Stepwise changes to a nanobody against a Selaginella cytochrome b5 domain

The starting design was a nanobody modelled with all three CDRs against a cytochrome b5 heme-binding domain-containing protein from Selaginella moellendorffii. Every structure here was predicted, and each effect on binding was judged from a model's scoring of the interface, with nothing measured.

Target: MPPPKQRNKVPFEKGFSQMDWLKLTQSHPDLAGLKGRSNRRMIAMEEVKQHRKQDDAWTVLRGRVYNITPYLNFHPGGLDMLMKAAGKDCTSLFNKYHAWVNAEFLLERCLLGALEQ

Starting nanobody, numbered sequentially along the chain: QVQLQESGGGLVMTGGSLRLSCAVSGRTFIFYPTAWFRQAPGKEREFVSGMKAFTGSTYSADSVKDRFTISRDKTKNTVYLQMNSLKPEDTAVYYCAADRSGNTRGLSDPSEYDYWGQGTQVTVSS

Structure prediction before any mutation:
């Protein structure tokens, strides 16, 4: 159960604020790790399920596949809570707890492709 | 732009220790995979030890994993290689490298790294 509402109790790491995240998304040349590949490819769920380690984590949100590894240490609800989404479709969980957050804006630079049906 | 500068190399006796430093220009170096490679005369550049971006997970070549440790100091924007129990076969030029991508795939392929330092010589004598 990810409790994202403990904003005053989550330890603040220097360099990992939400402002630092926004700066990183503007300055990093290849945050998603595409290495020149298109972020429009179709990705099978079987491939997504292989990326569930703390140093190699993907998730699916609203039909899009994201490399969430770069965001783990910036997540206000904590790294462990976001890792529960790794290798999975997190759409239902996200909508339940983050309905007012524009995740597509936050994770735009982490997009790897679309989920294959 | 990322620039890398190694230091700390030198001559050391077998069984000794050295600590190599890689000064990284650029405010957010911890967001790039970094690694140490080495190259002995007449040999290909080989992976020594690496650190993944973001989480800082480390990996080392089997030949050094019990003797060498990669680390970083975020306040000094510096990556280190602590080398213990040195052997003559560790003699090489040691290079620091960084990848500009959030790629989470293997650390050991030198073609994945975009930025390289000039290298620092380590010589281990008997």
């Amino acid at each position: 159960m990810p409790p994202p509402k403990q904003r005053n109790k989550v330890p603040f790491e220097k360099g990992f604020s939400q402002m630092d995240w926004l700066k990183l998304t503007q300055s990093h040349p290849d945050l998603a790790g595409l290495k020149g590949r298109s972020n429009r490819r179709m990705i099978a769920m079987e491939e997504v399920k292989q990326h569930r380690k703390q140093d190699d984590a993907w998730t699916v949100l609203r039909g899009r596949v994201y490399n969430i590894t770069p965001y783990l240490n910036f997540h206000p609800g904590g790294l462990d809570m976001l890792m529960k989404a790794a290798g999975k479709d997190c759409t239902s969980l996200f909508n339940k707890y983050h309905a007012w957050v524009n995740a597509e804006f936050l994770l735009e630079r982490c997009l790897l492709g679309a989920l294959e049906q | 732009q990322v620039q890398l500068q190694e230091s700390g190399g030198g001559l050391v006796m077998t069984g000794g220790s050295l600590r190599l430093s890689c000064a990284v220009s650029g405010r957010t170096f911890i967001f790039y995979p970094t690694a140490w490679f080495r190259q002995a005369p007449g040999k290909e550049r080989e992976f020594v030890s690496g650190m993944k971006a973001f989480t800082g997970s480390t990996y080392s070549a089997d030949s050094v994993k019990d003797r060498f440790t990669i680390s970083r100091d975020k306040t000094k924007n510096t990556v280190y290689l602590q080398m213990n129990s040195l052997k003559p076969e560790d003699t090489a030029v040691y290079y620091c490298a960084a990848d500009r991508s959030g790629n989470t795939r293997g650390l050991s392929d030198p073609s994945e790294y975009d930025y390289w330092g000039q290298g620092t010589q380590v010589t281990v004598s008997s």

CDR1 lay against target F16, L24, H28, P29 and F74. CDR2 reached from target L31 and P70 to the loop around D55, while CDR3 ran along target D30, K35, D56 and T69. Each mutant was compared with the template, meaning the best design so far, and all replacements were in the nanobody.

The first was S101→N in CDR3, where the serine hydrogen-bonded to target D30 and rested against K35. Computed binding went down. The model could not place the mutant reliably. Asparagine can hydrogen-bond too, so its extra bulk may have been the problem.

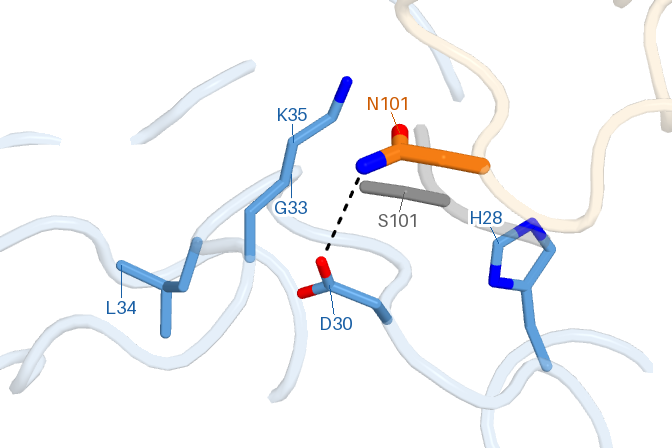
S101→N near target D30 and K35, with the old side chain gray, the new one orange and target residues blue. Only one of the repeated predictions is pictured each time, with dashes for its possible hydrogen bonds; the text goes by what most predictions agree on, which may be fewer bonds.

F31→R changed a CDR1 residue whose ring touched target F16, L24 and F74 and whose backbone bonded to H28. It was computed to be unfavorable. The pose became uncertain, plausibly because a charged group is costly to bury among nonpolar side chains.

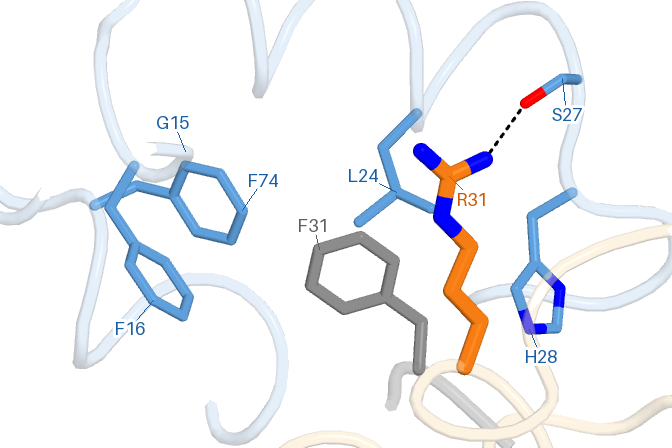
F31→R with target F16, L24, H28 and F74.

Y32→R and S57→T came together. The CDR1 tyrosine had lain against target H28 and P29, and the CDR2 serine against D55. The pair was far inferior by the score and gave no dependable pose. Losing a flat ring against proline could have mattered, but the effects could not be separated.

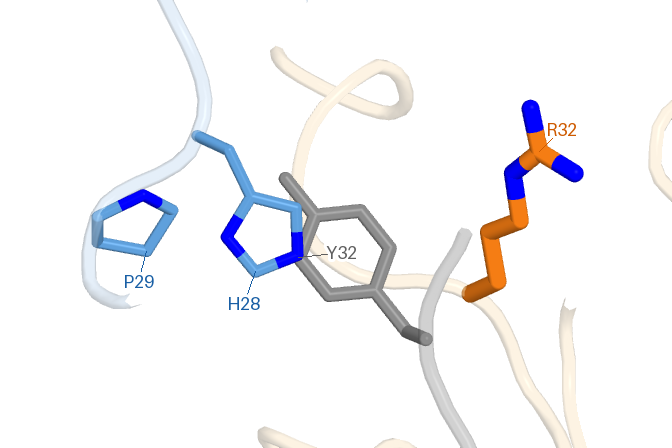
Y32→R laid onto the earlier pose, beside target H28 and P29.

D99→I and N103→L made two CDR3 positions hydrophobic. D99 had formed a salt bridge with target K35, which N103 also touched. Computed binding fell, and the docking was unclear. Neither new side chain could pair with the lysine's charge, although neither was tested alone.

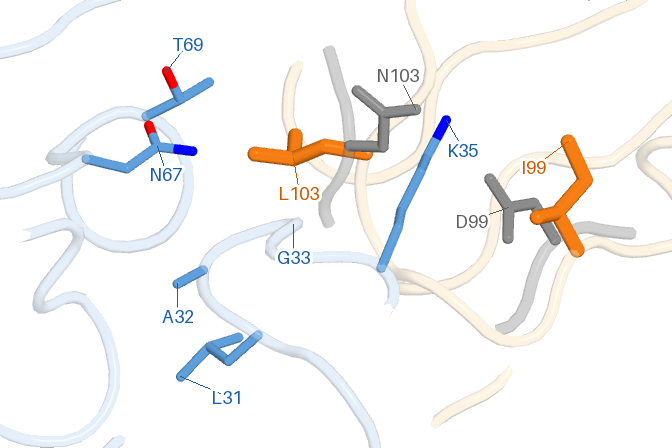
D99→I and N103→L with target G33, K35 and T69.

In CDR2, F54→M replaced a residue that met target L31 and P70 and made a backbone hydrogen bond to N73. This was computed to be highly unfavorable. No trustworthy complex emerged. Methionine is also hydrophobic, so the site probably needed the breadth and rigidity of a ring.

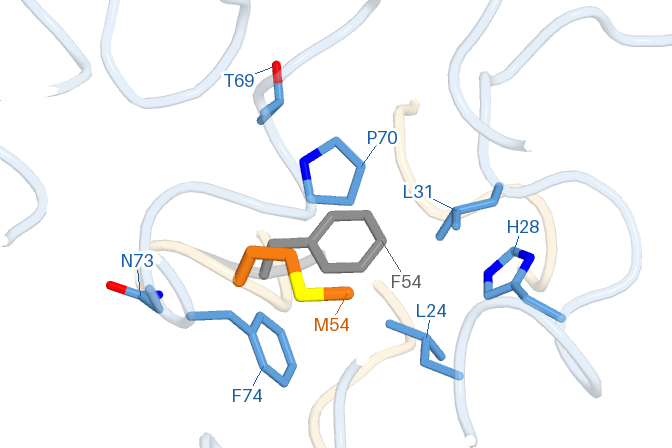
F54→M among target L31, P70, N73 and F74.

G102→A added a methyl group where the CDR3 backbone hydrogen-bonded to the backbone of target D30. Computed binding rose sharply, and this mutant became the template. The alanine kept that bond and gained contact with target L31. It likely filled a small nonpolar gap and may have stiffened the loop. The gain came despite the loss of hydrogen bonds from nanobody F54 to target N73 and from nanobody Y59 to target D55.

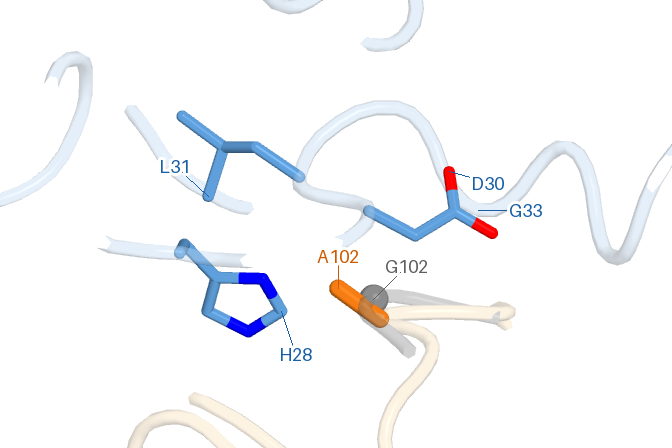
G102→A next to target D30 and L31.

S101→L was then combined with L107→G, also in CDR3. Both original residues touched target K35, and the serine still bonded to D30. By the score, the mutant was far inferior. Its position was unresolved. One replacement removed a hydroxyl and added bulk while the other removed a side chain, and either could have contributed.

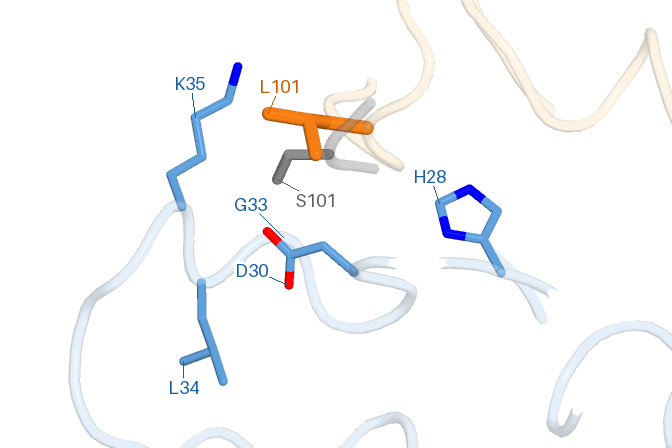
S101→L beside target D30 and K35.

R27→K swapped one positive residue for another at a CDR1 position that only grazed target S27. Computed binding was essentially unchanged, and the template was kept. The lysine made no lasting contact, as might be expected at the rim of the site.

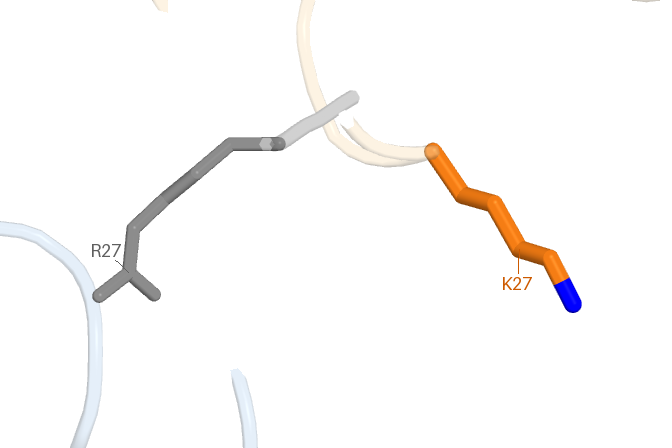
R27→K, with the old binder laid onto the new pose and no target residue close enough to draw.

L107→K altered the leucine that leaned on target K35. The replacement was computed to be unfavorable. The new lysine did not stay in touch with the target. Leucine had probably covered the hydrocarbon stem of K35, whereas a second positive charge would tend to turn away.

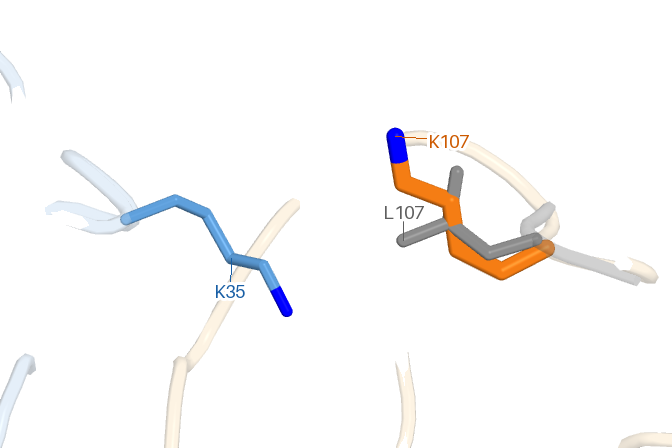
L107→K near target K35.

S101→T added one methyl to the serine that bonded to target D30 and nestled against D30 and K35. Computed binding dropped steeply. Threonine retained all those contacts, so they did not explain the result. A branched side chain may have strained a closely fitted loop.

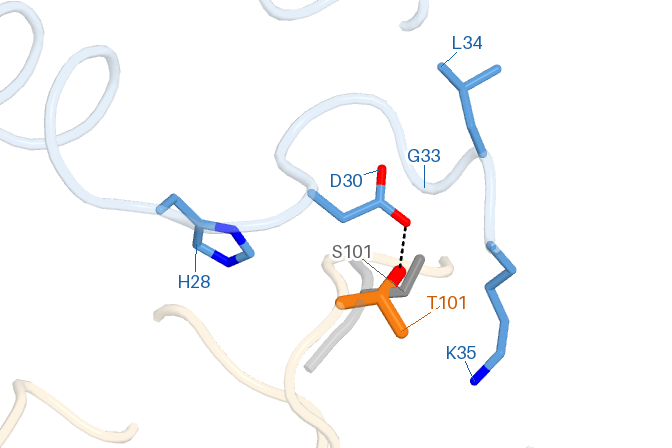
S101→T with target D30 and K35.

S101→P put a ring at the same position beside target D30 and K35. It was computed to be strongly unfavorable. The model found no convincing arrangement. Proline lacks both the hydroxyl and the backbone NH, and like the other residues tried here it is larger than serine, which suggested little spare room.

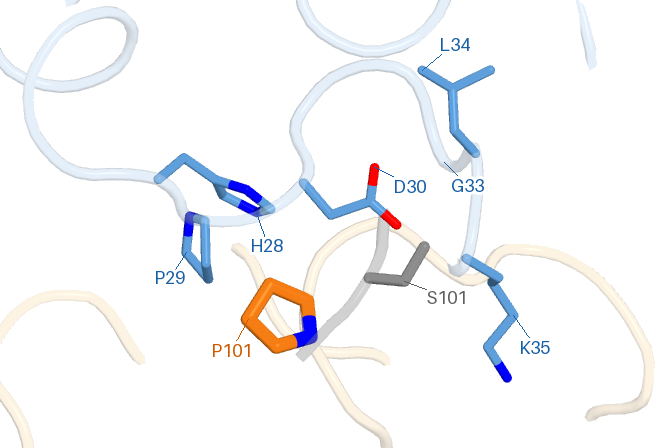
S101→P near target P29, D30 and K35.

T104→R replaced a CDR3 threonine that hydrogen-bonded to target D56 and touched both D56 and T69. The mutant was inferior by the score. Despite the acidic residues nearby, the arginine lost those contacts and ended up near target K35, where it was probably repelled. Nanobody N103 also lost touch with K35, while Y59 regained its bond to target D55.

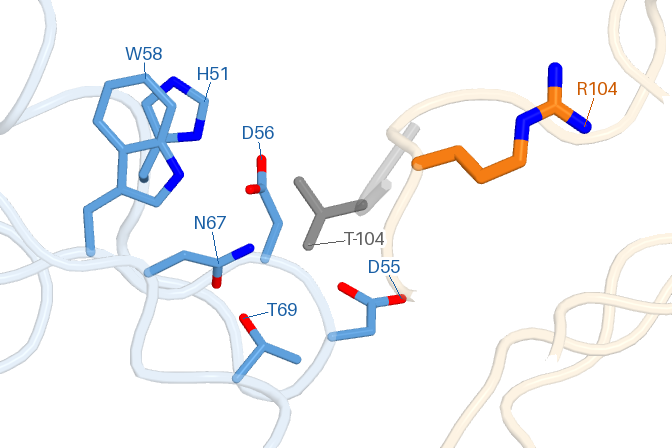
T104→R with target D55, D56 and T69.

Y32→V shortened the side chain that covered target H28 and P29. Computed binding went down a long way. Valine only brushed H28, and nanobody I30 came away from target F16. Together with the earlier arginine mutant, this suggested that a broad aromatic face helped seat CDR1.

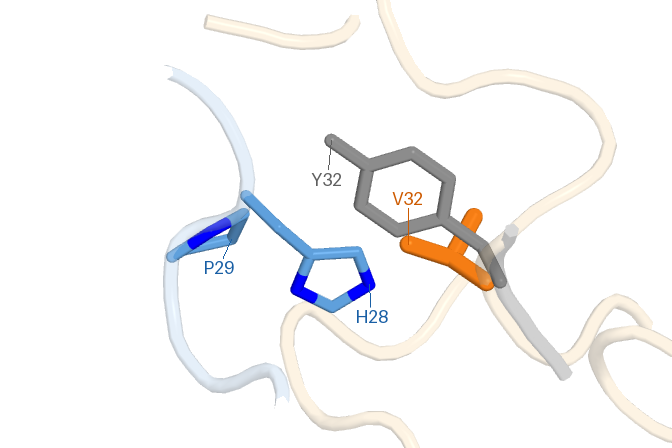
Y32→V beside target H28 and P29.

F31→M changed the neighboring ring, which in this template touched target L24 and F74, with its backbone bonded to H28. The score rated the mutant inferior. Methionine preserved all three contacts, so any explanation was indirect: a flexible chain may have filled the patch less snugly than a ring.

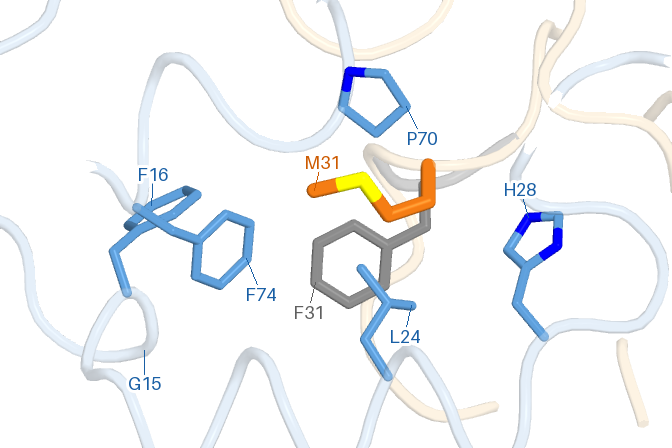
F31→M among target L24, H28 and F74.

D109→R reversed the charge of a CDR3 residue that had no persistent contact with the target. It was computed to be favorable and was carried into the template. The arginine made no persistent contact either. Longer-range electrostatics or a change in the loop's preferred shape might have helped, but the contacts offered no answer.

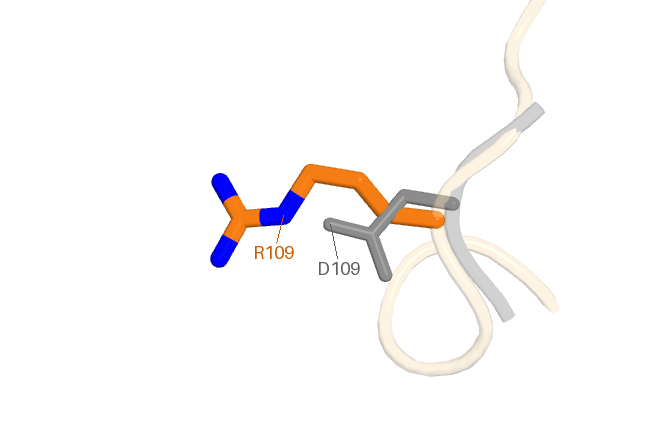
D109→R, with no target residue near enough to draw.

K52→D was another charge reversal, this time of the CDR2 lysine that lay against target D55 in a salt bridge. Computed binding fell heavily. The mutant could not be docked with confidence, most likely because an attractive pair had become two neighboring negative charges.

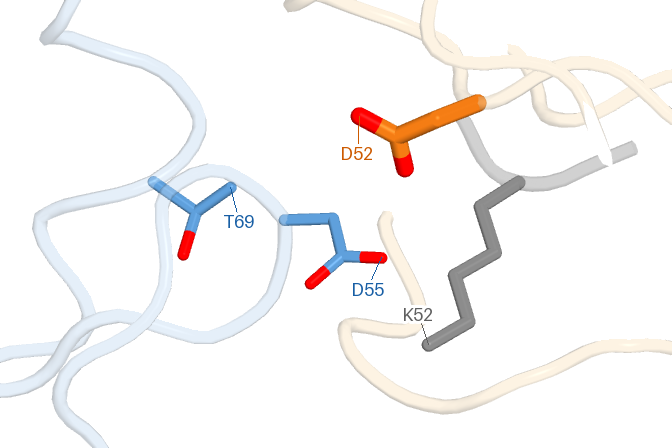
K52→D near target D55 and T69.

F31→Q was paired with T55→K. F31 still met target L24, F74 and H28, and T55 in CDR2 touched target D55. The combination was computed to be unfavorable. Glutamine kept L24 and the backbone bond to H28 but lost F74, and the lysine lay against target Q54 without forming a salt bridge to D55. The decline fitted the other losses of the F31 ring, though the lysine could have shared responsibility.

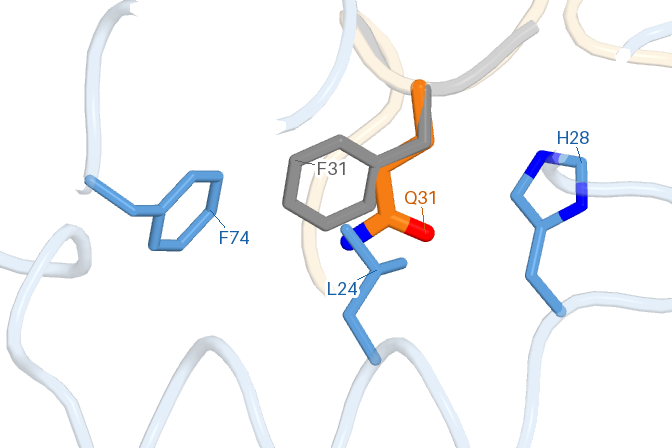
F31→Q with target L24, H28 and F74.

F29→A and S57→G trimmed two side chains. F29 in CDR1 had no regular target contact, while S57 touched and hydrogen-bonded to target D55. The mutant was superior by the score and became the template. The alanine stayed clear of the target, and the glycine only skimmed D55. Nanobody F54 gained contact with target F74, and T55 shifted from target D55 to Q54, bonding to its backbone. Meanwhile, target K35 lost its contact with nanobody N103 and its salt bridge with nanobody E112. CDR2 may have settled into a better position, but neither replacement could be credited alone.

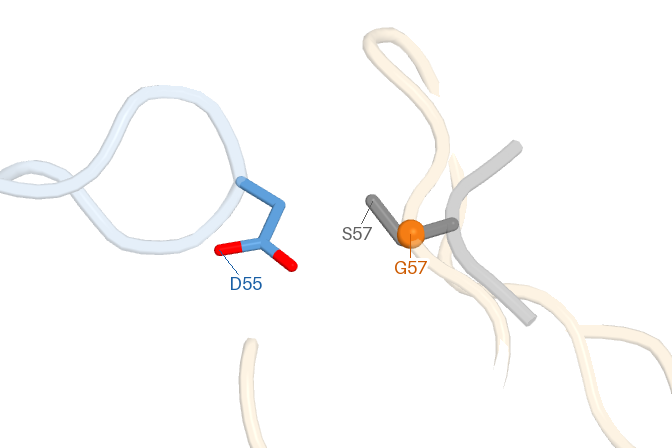
S57→G beside target D55.

That mutant was the best overall, carrying F29→A, S57→G, G102→A and D109→R. Its interface was confidently predicted, and it was far superior to the start by the score.

Final nanobody: QVQLQESGGGLVMTGGSLRLSCAVSGRTAIFYPTAWFRQAPGKEREFVSGMKAFTGGTYSADSVKDRFTISRDKTKNTVYLQMNSLKPEDTAVYYCAADRSANTRGLSRPSEYDYWGQGTQVTVSS

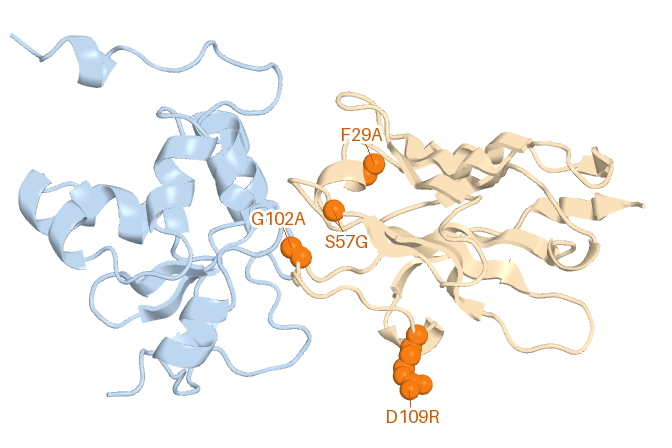
The final complex, with the target pale blue, the nanobody pale orange and side chains that differ from the start as orange spheres.

For this target, the predictions favored aromatic rings at nanobody positions 31, 32 and 54: F31 against target L24, Y32 over H28 and P29, and F54 among L24, L31, P70 and F74. They favored a positive residue at 52 facing target D55. In CDR3 they preferred small, closely fitting residues, with serine at 101 bonding to target D30, alanine at 102 reaching L31, and threonine at 104 bonding to D56. Target K35 appeared best served by leucine at 107 and, on less direct evidence, an acid at 99. The changes to avoid were replacing the rings, even with methionine, enlarging position 101, putting an acid opposite target D55, and bringing positive charge toward target K35 from 104 or 107.